Biochemist: The target is a bacterial DUF1122 domain-containing protein: MRLSKTTIDDLRSRLREGTEWGEGRFYAVKVKVGRFAEEEDFVMVLEDKHILTVKLFYGREPYWKPWAELFDIDTSFFESPAEDWLYRLLSDRFDRLFVEYYTDPKTMWELKKGVPVEETRLGKKLRDLGYVRFRDWYIPEGGREGGYKIQAER

The starting nanobody is: QVQLQESGGGLVQAGGSLRLSCTYSGQTSIIFEIGWFRQAPGKERETVATILIKEGGVQYADAVKGRFTISRDNAKDTVYLEMNSLKPEDTAVYYCASTRPGSSIDEVDNWGQGTQVTVSS

In silico complex, binder last:
Amino acid sequence: MRLSKTTIDDLRSRLREGTEWGEGRFYAVKVKVGRFAEEEDFVMVLEDKHILTVKLFYGREPYWKPWAELFDIDTSFFESPAEDWLYRLLSDRFDRLFVEYYTDPKTMWELKKGVPVEETRLGKKLRDLGYVRFRDWYIPEGGREGGYKIQAER
Amino acid sequence: QVQLQESGGGLVQAGGSLRLSCTYSGQTSIIFEIGWFRQAPGKERETVATILIKEGGVQYADAVKGRFTISRDNAKDTVYLEMNSLKPEDTAVYYCASTRPGSSIDEVDNWGQGTQVTVSS
């Protein structure tokens, strides 16, 4: 299944419009066309500060289902109003989310303690949005900071 | 399409070690994850270990943690499973399998043919 052009255009518009975060606005400042024509990267900023990158794969018929991925995440994003806004925006359109290279201290600490991913801070937020199946991978050192990649789907 | 070829299976005594290899070819740029799975006679297939090809992130089944190590060599398009401290209950056909980005958690894209591992007492 592939997202419709109308759904894609609305999503692009919502990311560009962004949302309030304190006295600033969190929004997309550029779009990078990814490796595939069905793929786009959005750089999200608070004012002029890079906060994270959102990769969107819109799907490709007949076998390539849509997904969204958050990566290069500044720690300030977690527990901000932007976090809830973005998860809701993406959850309205994607059955699959990835959160990558993840610096949320609370969720990372919980995973290291053996808390199941769906019971962590991040997992609970995504469960509240209807995600029901979770995977996590520990990412060792190797050109990136140690952390976790989390997959959620519904 | 992705093709997968396992090698390195065989007969080994309990407490021994074995290294399995999974070489992948074809449209390798679409591979998200390579996993090792096993199926013993009369049992359901189970996940053993997985690795994210780009990031190197790993998962292990509880039964193999501390004994097995999954790794990758992207220059050779190969994933390895180093199996140490082998037990008779590790006896199974071992399969490698690939997923692509956005696959369902249980949705494998391609399977290899399998390689037999037998651990004797």

Structural biologist: Every structure and outcome here is a computed prediction, not a measurement.

Biochemist: Numbering sequentially along each chain, describe the change in predicted affinity from T to L at position 50 of the binder.

Structural biologist: Predicted affinity falls sharply. T50, in CDR2, hydrogen-bonds to the target's W137. Leucine is larger and has no hydroxyl to make that bond, and either difference could matter. The variant has no reliable placement on the target, so the starting design remains the running best.

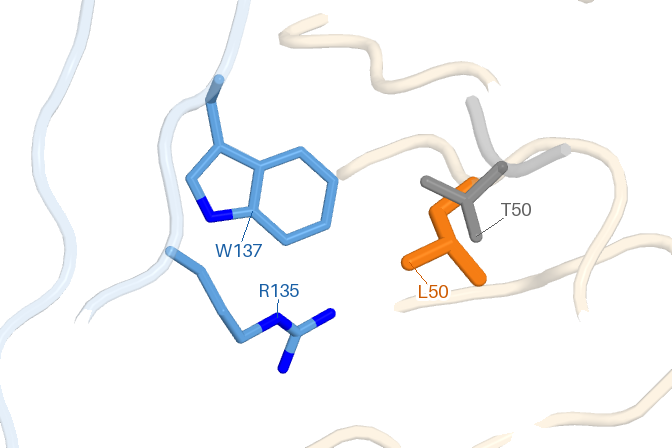
T to L at position 50, with the old side chain gray, the new one orange and target residues R135 and W137 blue. In every panel, a dashed line is a polar contact in that particular model; the discussion ignores those that don't recur across predictions.

Biochemist: Does K to Y at position 54 make this a weaker binder?

Structural biologist: Yes, it is predicted to be much weaker. K54, in CDR2, lies near the target's R35, putting two positive charges together. Tyrosine would remove that repulsion, yet no convincing complex emerges. The contacts don't explain this loss.

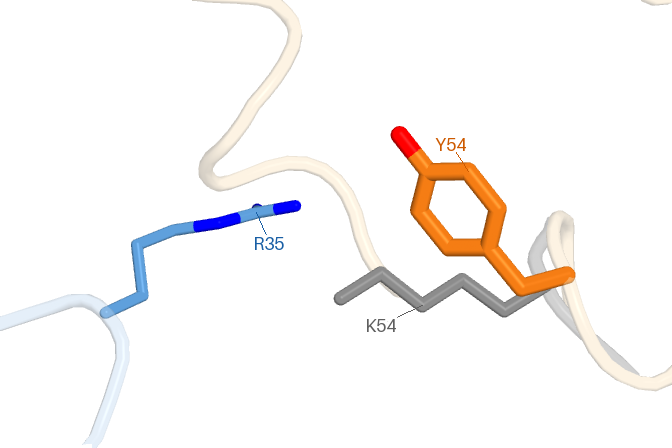
K to Y at position 54, overlaid on the earlier design's pose beside target R35.

Biochemist: How does K to W at position 54 change affinity?

Structural biologist: It is expected to lower it greatly. Tryptophan also removes the charge near target R35, and again the binding geometry is uncertain. Taken with tyrosine, this suggests that bulky aromatic rings suit the position poorly.

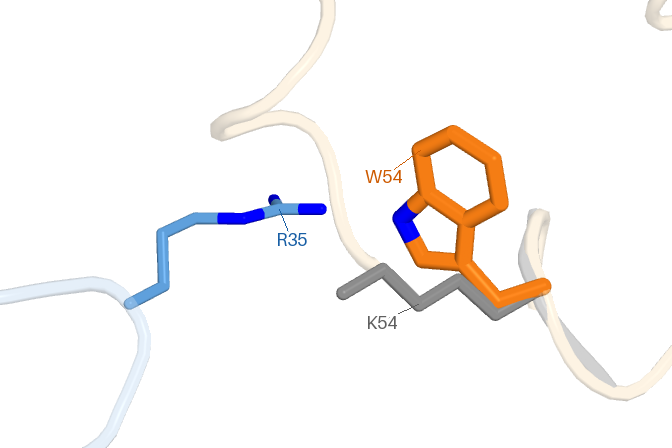
K to W at position 54, overlaid on the earlier design's pose beside target R35.

Biochemist: Is E to Y at position 55 predicted to improve on the running best?

Structural biologist: No, it is a large step backward, with no dependable pose. In CDR2, E55 forms a salt bridge with target K149 and rests against E100, Y101 and I139. It sits close to the target's acidic E69 and E100, but the salt bridge, which tyrosine cannot make, may outweigh that repulsion.

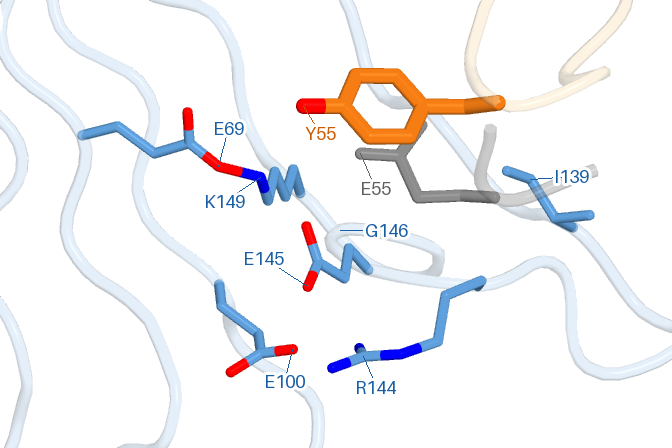
E to Y at position 55, with target residues including E69, E100, I139 and K149.

Biochemist: Describe what G to N at position 57 does to predicted affinity.

Structural biologist: Predicted affinity drops steeply. G57, in CDR2, only grazes target W137, Y138 and I139. Asparagine might crowd that strand or disfavor a backbone shape open to glycine, but the variant's placement is too uncertain to tell.

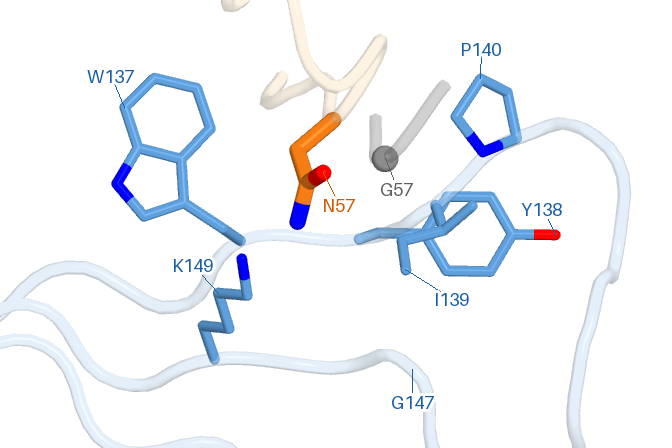
G to N at position 57, with target residues including W137, Y138 and I139.

Biochemist: Does T to S at position 50 weaken the binder?

Structural biologist: No, it is predicted to be stronger, and this becomes the running best. Serine keeps the hydrogen bond to target W137 while shedding a methyl group. Elsewhere, binder S104 gains a hydrogen bond to target R96, and binder K54 no longer sits near target R35. The smaller side chain may let the interface settle more comfortably.

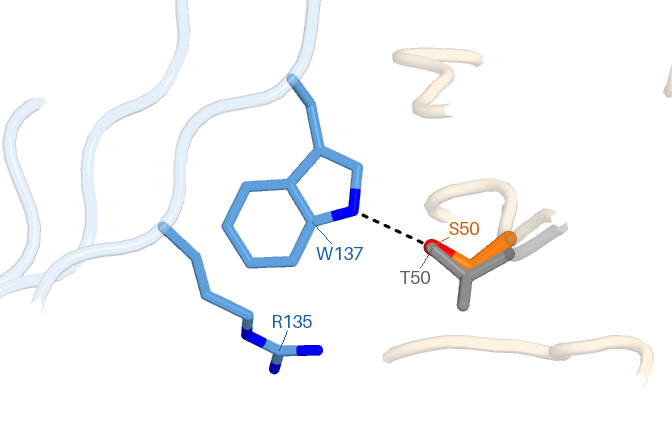
T to S at position 50, with target R135 and W137.

Biochemist: How does E to Y at position 33 change affinity?

Structural biologist: It probably lowers it a great deal, according to the prediction. E33, in CDR1, forms a salt bridge with target R135. Tyrosine replaces the negative charge with a bulky neutral ring, which plausibly explains why the variant finds no clear binding position.

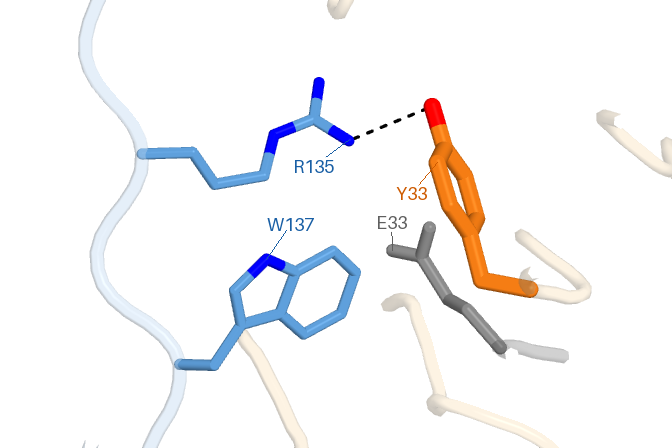
E to Y at position 33, with target R135 and W137.

Biochemist: Is V to L at position 58 a predicted improvement on the running best?

Structural biologist: Yes, an improvement, and it is carried forward with S50. This CDR2 residue keeps its backbone hydrogen bond to the backbone of target Y138, and the longer leucine now reaches P140. That added hydrophobic contact is a likely source of the gain. Other contacts rearrange too: binder P101 meets target W64, for example, while binder S103 loses its backbone hydrogen bond to target Q151.

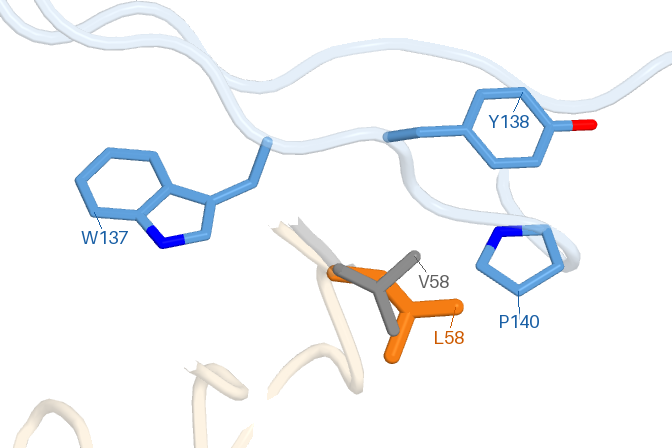
V to L at position 58, with target W137, Y138 and P140.

Biochemist: Describe the change in predicted affinity from G to L at position 102.

Structural biologist: Predicted affinity falls a long way. G102, in CDR3, hydrogen-bonds through its backbone to target R96. Leucine retains that bond and adds packing against target F57 and W64, but the binder shifts and its P101 loses contact with W64. Making room for the side chain apparently costs more than the packing returns.

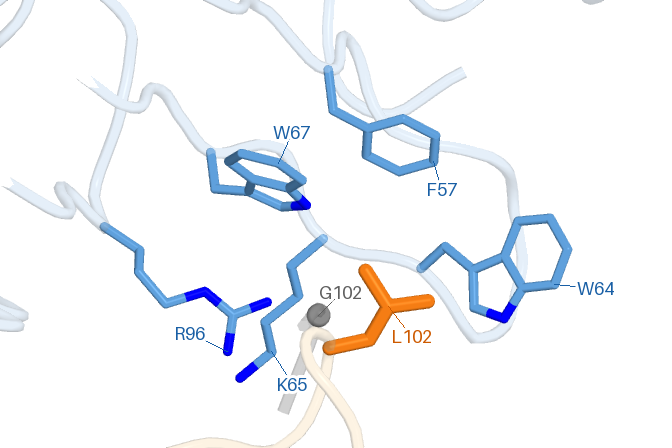
G to L at position 102, with target residues including F57, W64 and R96.

Biochemist: Does S to Q at position 104 make a weaker binder?

Structural biologist: Yes, weaker in the prediction. In the running best, S104 in CDR3 hydrogen-bonds to target R96 and E153. Glutamine makes neither bond and only brushes the surface, perhaps because it is too long to fit there. Binder E33 gains a hydrogen bond to target W137, which does not appear to compensate.

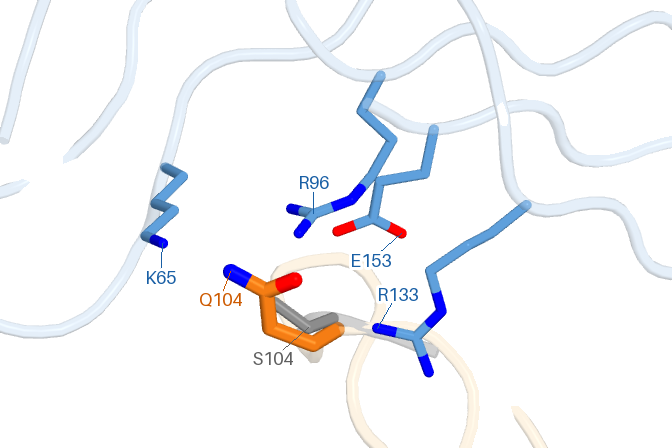
S to Q at position 104, with target K65, R96, R133 and E153.

Biochemist: How does G to P at position 102 change affinity?

Structural biologist: It is expected to lower it substantially. The backbone hydrogen bond to target R96 disappears, and proline lies against E153 instead. The binder moves, separating its F32, E55 and I105 from their packing partners on the target, W137, K149 and R133 respectively. Proline's rigid ring probably forces a different shape on CDR3.

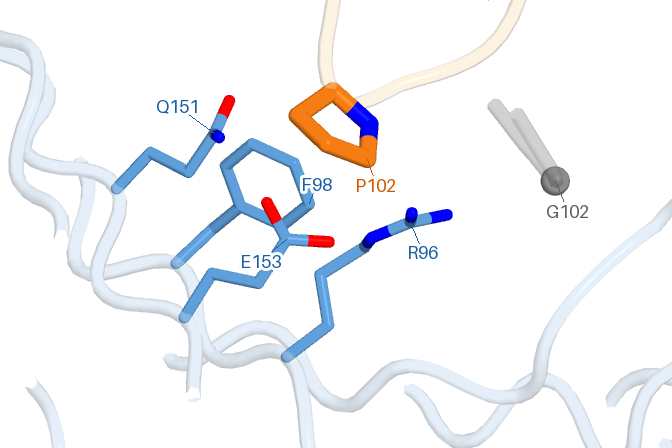
G to P at position 102, with the old binder overlaid on the new pose near target R96, F98, Q151 and E153.

Biochemist: Is S to G at position 104 predicted to improve on the running best?

Structural biologist: Yes, and it becomes the running best. Glycine gives up serine's hydrogen bonds to target R96 and E153 and makes little contact itself. However, binder E107 gains a salt bridge to target R96, the backbone of binder S103 bonds to target Q151 again, and binder E33 hydrogen-bonds to target W137. Some packing on target W64 and K149 is lost. I infer that a small, flexible residue lets its neighbors fit better.

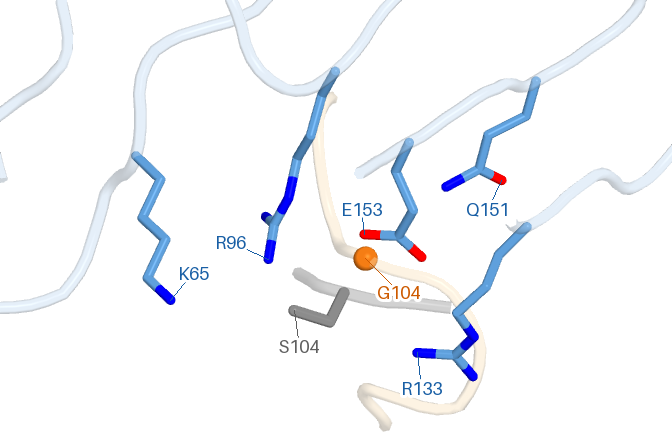
S to G at position 104, with target residues including R96, Q151 and E153.

Biochemist: Describe what S to G at position 50 does to predicted affinity.

Structural biologist: Predicted affinity drops sharply, and no trustworthy pose remains. Glycine cannot make serine's side-chain hydrogen bond to target W137. With serine ahead of threonine, and both leucine and glycine faring badly, the position seems to need a hydroxyl on as small a side chain as possible.

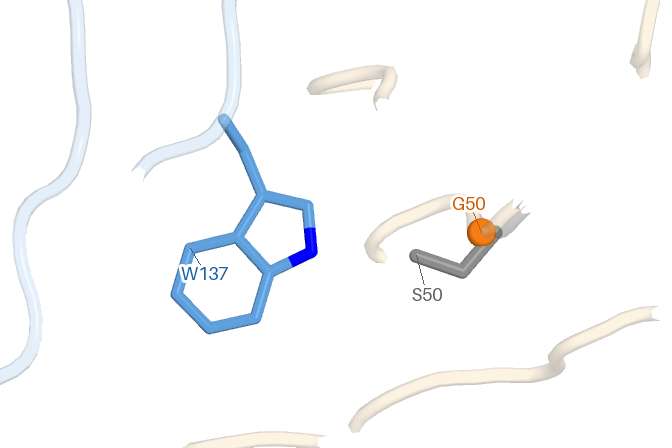
S to G at position 50, overlaid on the earlier design's pose beside target W137.

Biochemist: Does G to R at position 102 weaken the binder?

Structural biologist: Yes, modelled binding is far weaker. Arginine preserves the backbone bond to target R96, hydrogen-bonds to the target's Y63 backbone and lies against W64 and K65. Meanwhile, binder S103 loses its bond to target Q151, and binder I105 stops packing against target R133 and F134. As with leucine, new local contacts seem to come at the expense of the surrounding loop.

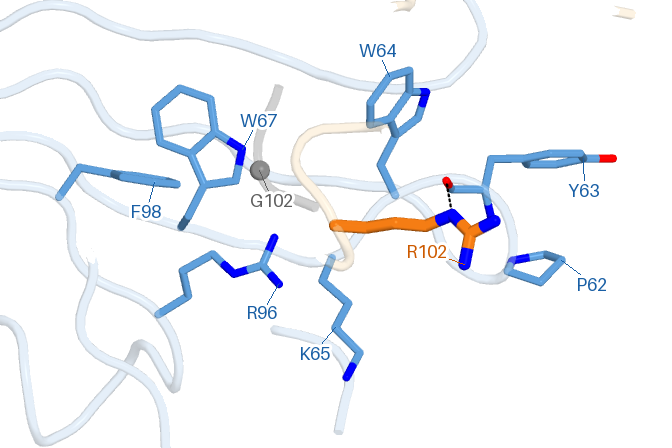
G to R at position 102, with target residues including Y63, W64, K65 and R96.

Biochemist: How does I to L at position 105 change affinity?

Structural biologist: It lowers computed affinity greatly. I105, in CDR3, nestles against target R133, F134, R135, Q151 and E153, and its backbone hydrogen-bonds to R133 and E153. Leucine keeps only the packing with R135. Binder D106 also loses its salt bridge to target R133 and ends up near the negatively charged E153, though binder E107 gains a bridge to target K65. Isoleucine and leucine are the same size, so where the side chain branches probably matters.

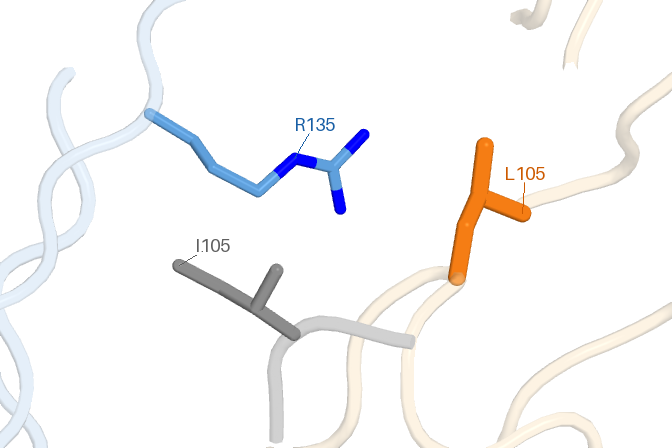
I to L at position 105, with the old binder overlaid on the new pose beside target R135.

Biochemist: Is G to Y at position 104 a predicted improvement on the running best?

Structural biologist: No, a large step backward. Where glycine scarcely meets the target, tyrosine leans on its K65, and some contacts form elsewhere. But binder S50, S103 and I105 lose hydrogen bonds to target W137, Q151 and E153 respectively. Together with glutamine, this suggests that bulk here disturbs the wider fit.

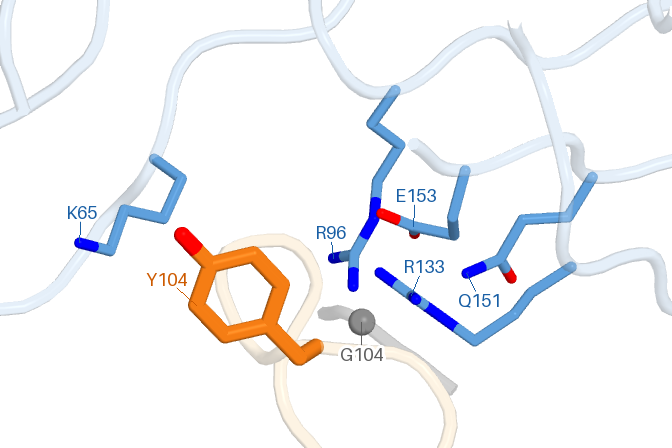
G to Y at position 104, with target K65, R96, R133, Q151 and E153.

Biochemist: Which design is best overall?

Structural biologist: The one combining T to S at position 50, V to L at position 58 and S to G at position 104. It is predicted to be far better than the start, with a confidently modelled interface. Its sequence is: QVQLQESGGGLVQAGGSLRLSCTYSGQTSIIFEIGWFRQAPGKERETVASILIKEGGLQYADAVKGRFTISRDNAKDTVYLEMNSLKPEDTAVYYCASTRPGSGIDEVDNWGQGTQVTVSS

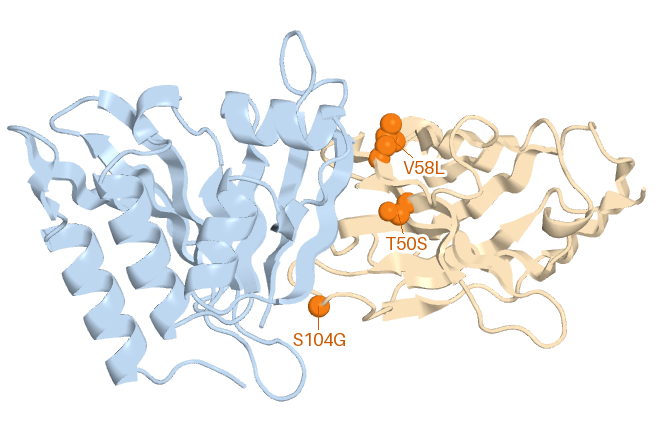
The whole final complex, with the target pale blue, the binder pale orange and side chains that differ from the start as orange spheres.

Biochemist: What does this target want from a binder?

Structural biologist: The predictions favor a close fit around target W137. The binder's F32, L52 and Q59 pack against it, though no variant tests them, and a small hydroxyl side chain at position 50 hydrogen-bonds to it. Leucine at binder position 58 pairs its backbone with target Y138 and reaches P140. The binder's acidic E33, E55, D106 and E107 meet the target's basic R135, K149, R133 and R96 respectively.

In CDR3, the predictions favor isoleucine at 105 and glycines at 102 and 104, which appear to let the loop's backbone bond to the target. They disfavor bulk at either glycine, proline at 102, leucine at 105, asparagine at 57, aromatic rings at 54, tyrosine in place of E33 or E55, and losing the hydroxyl at 50.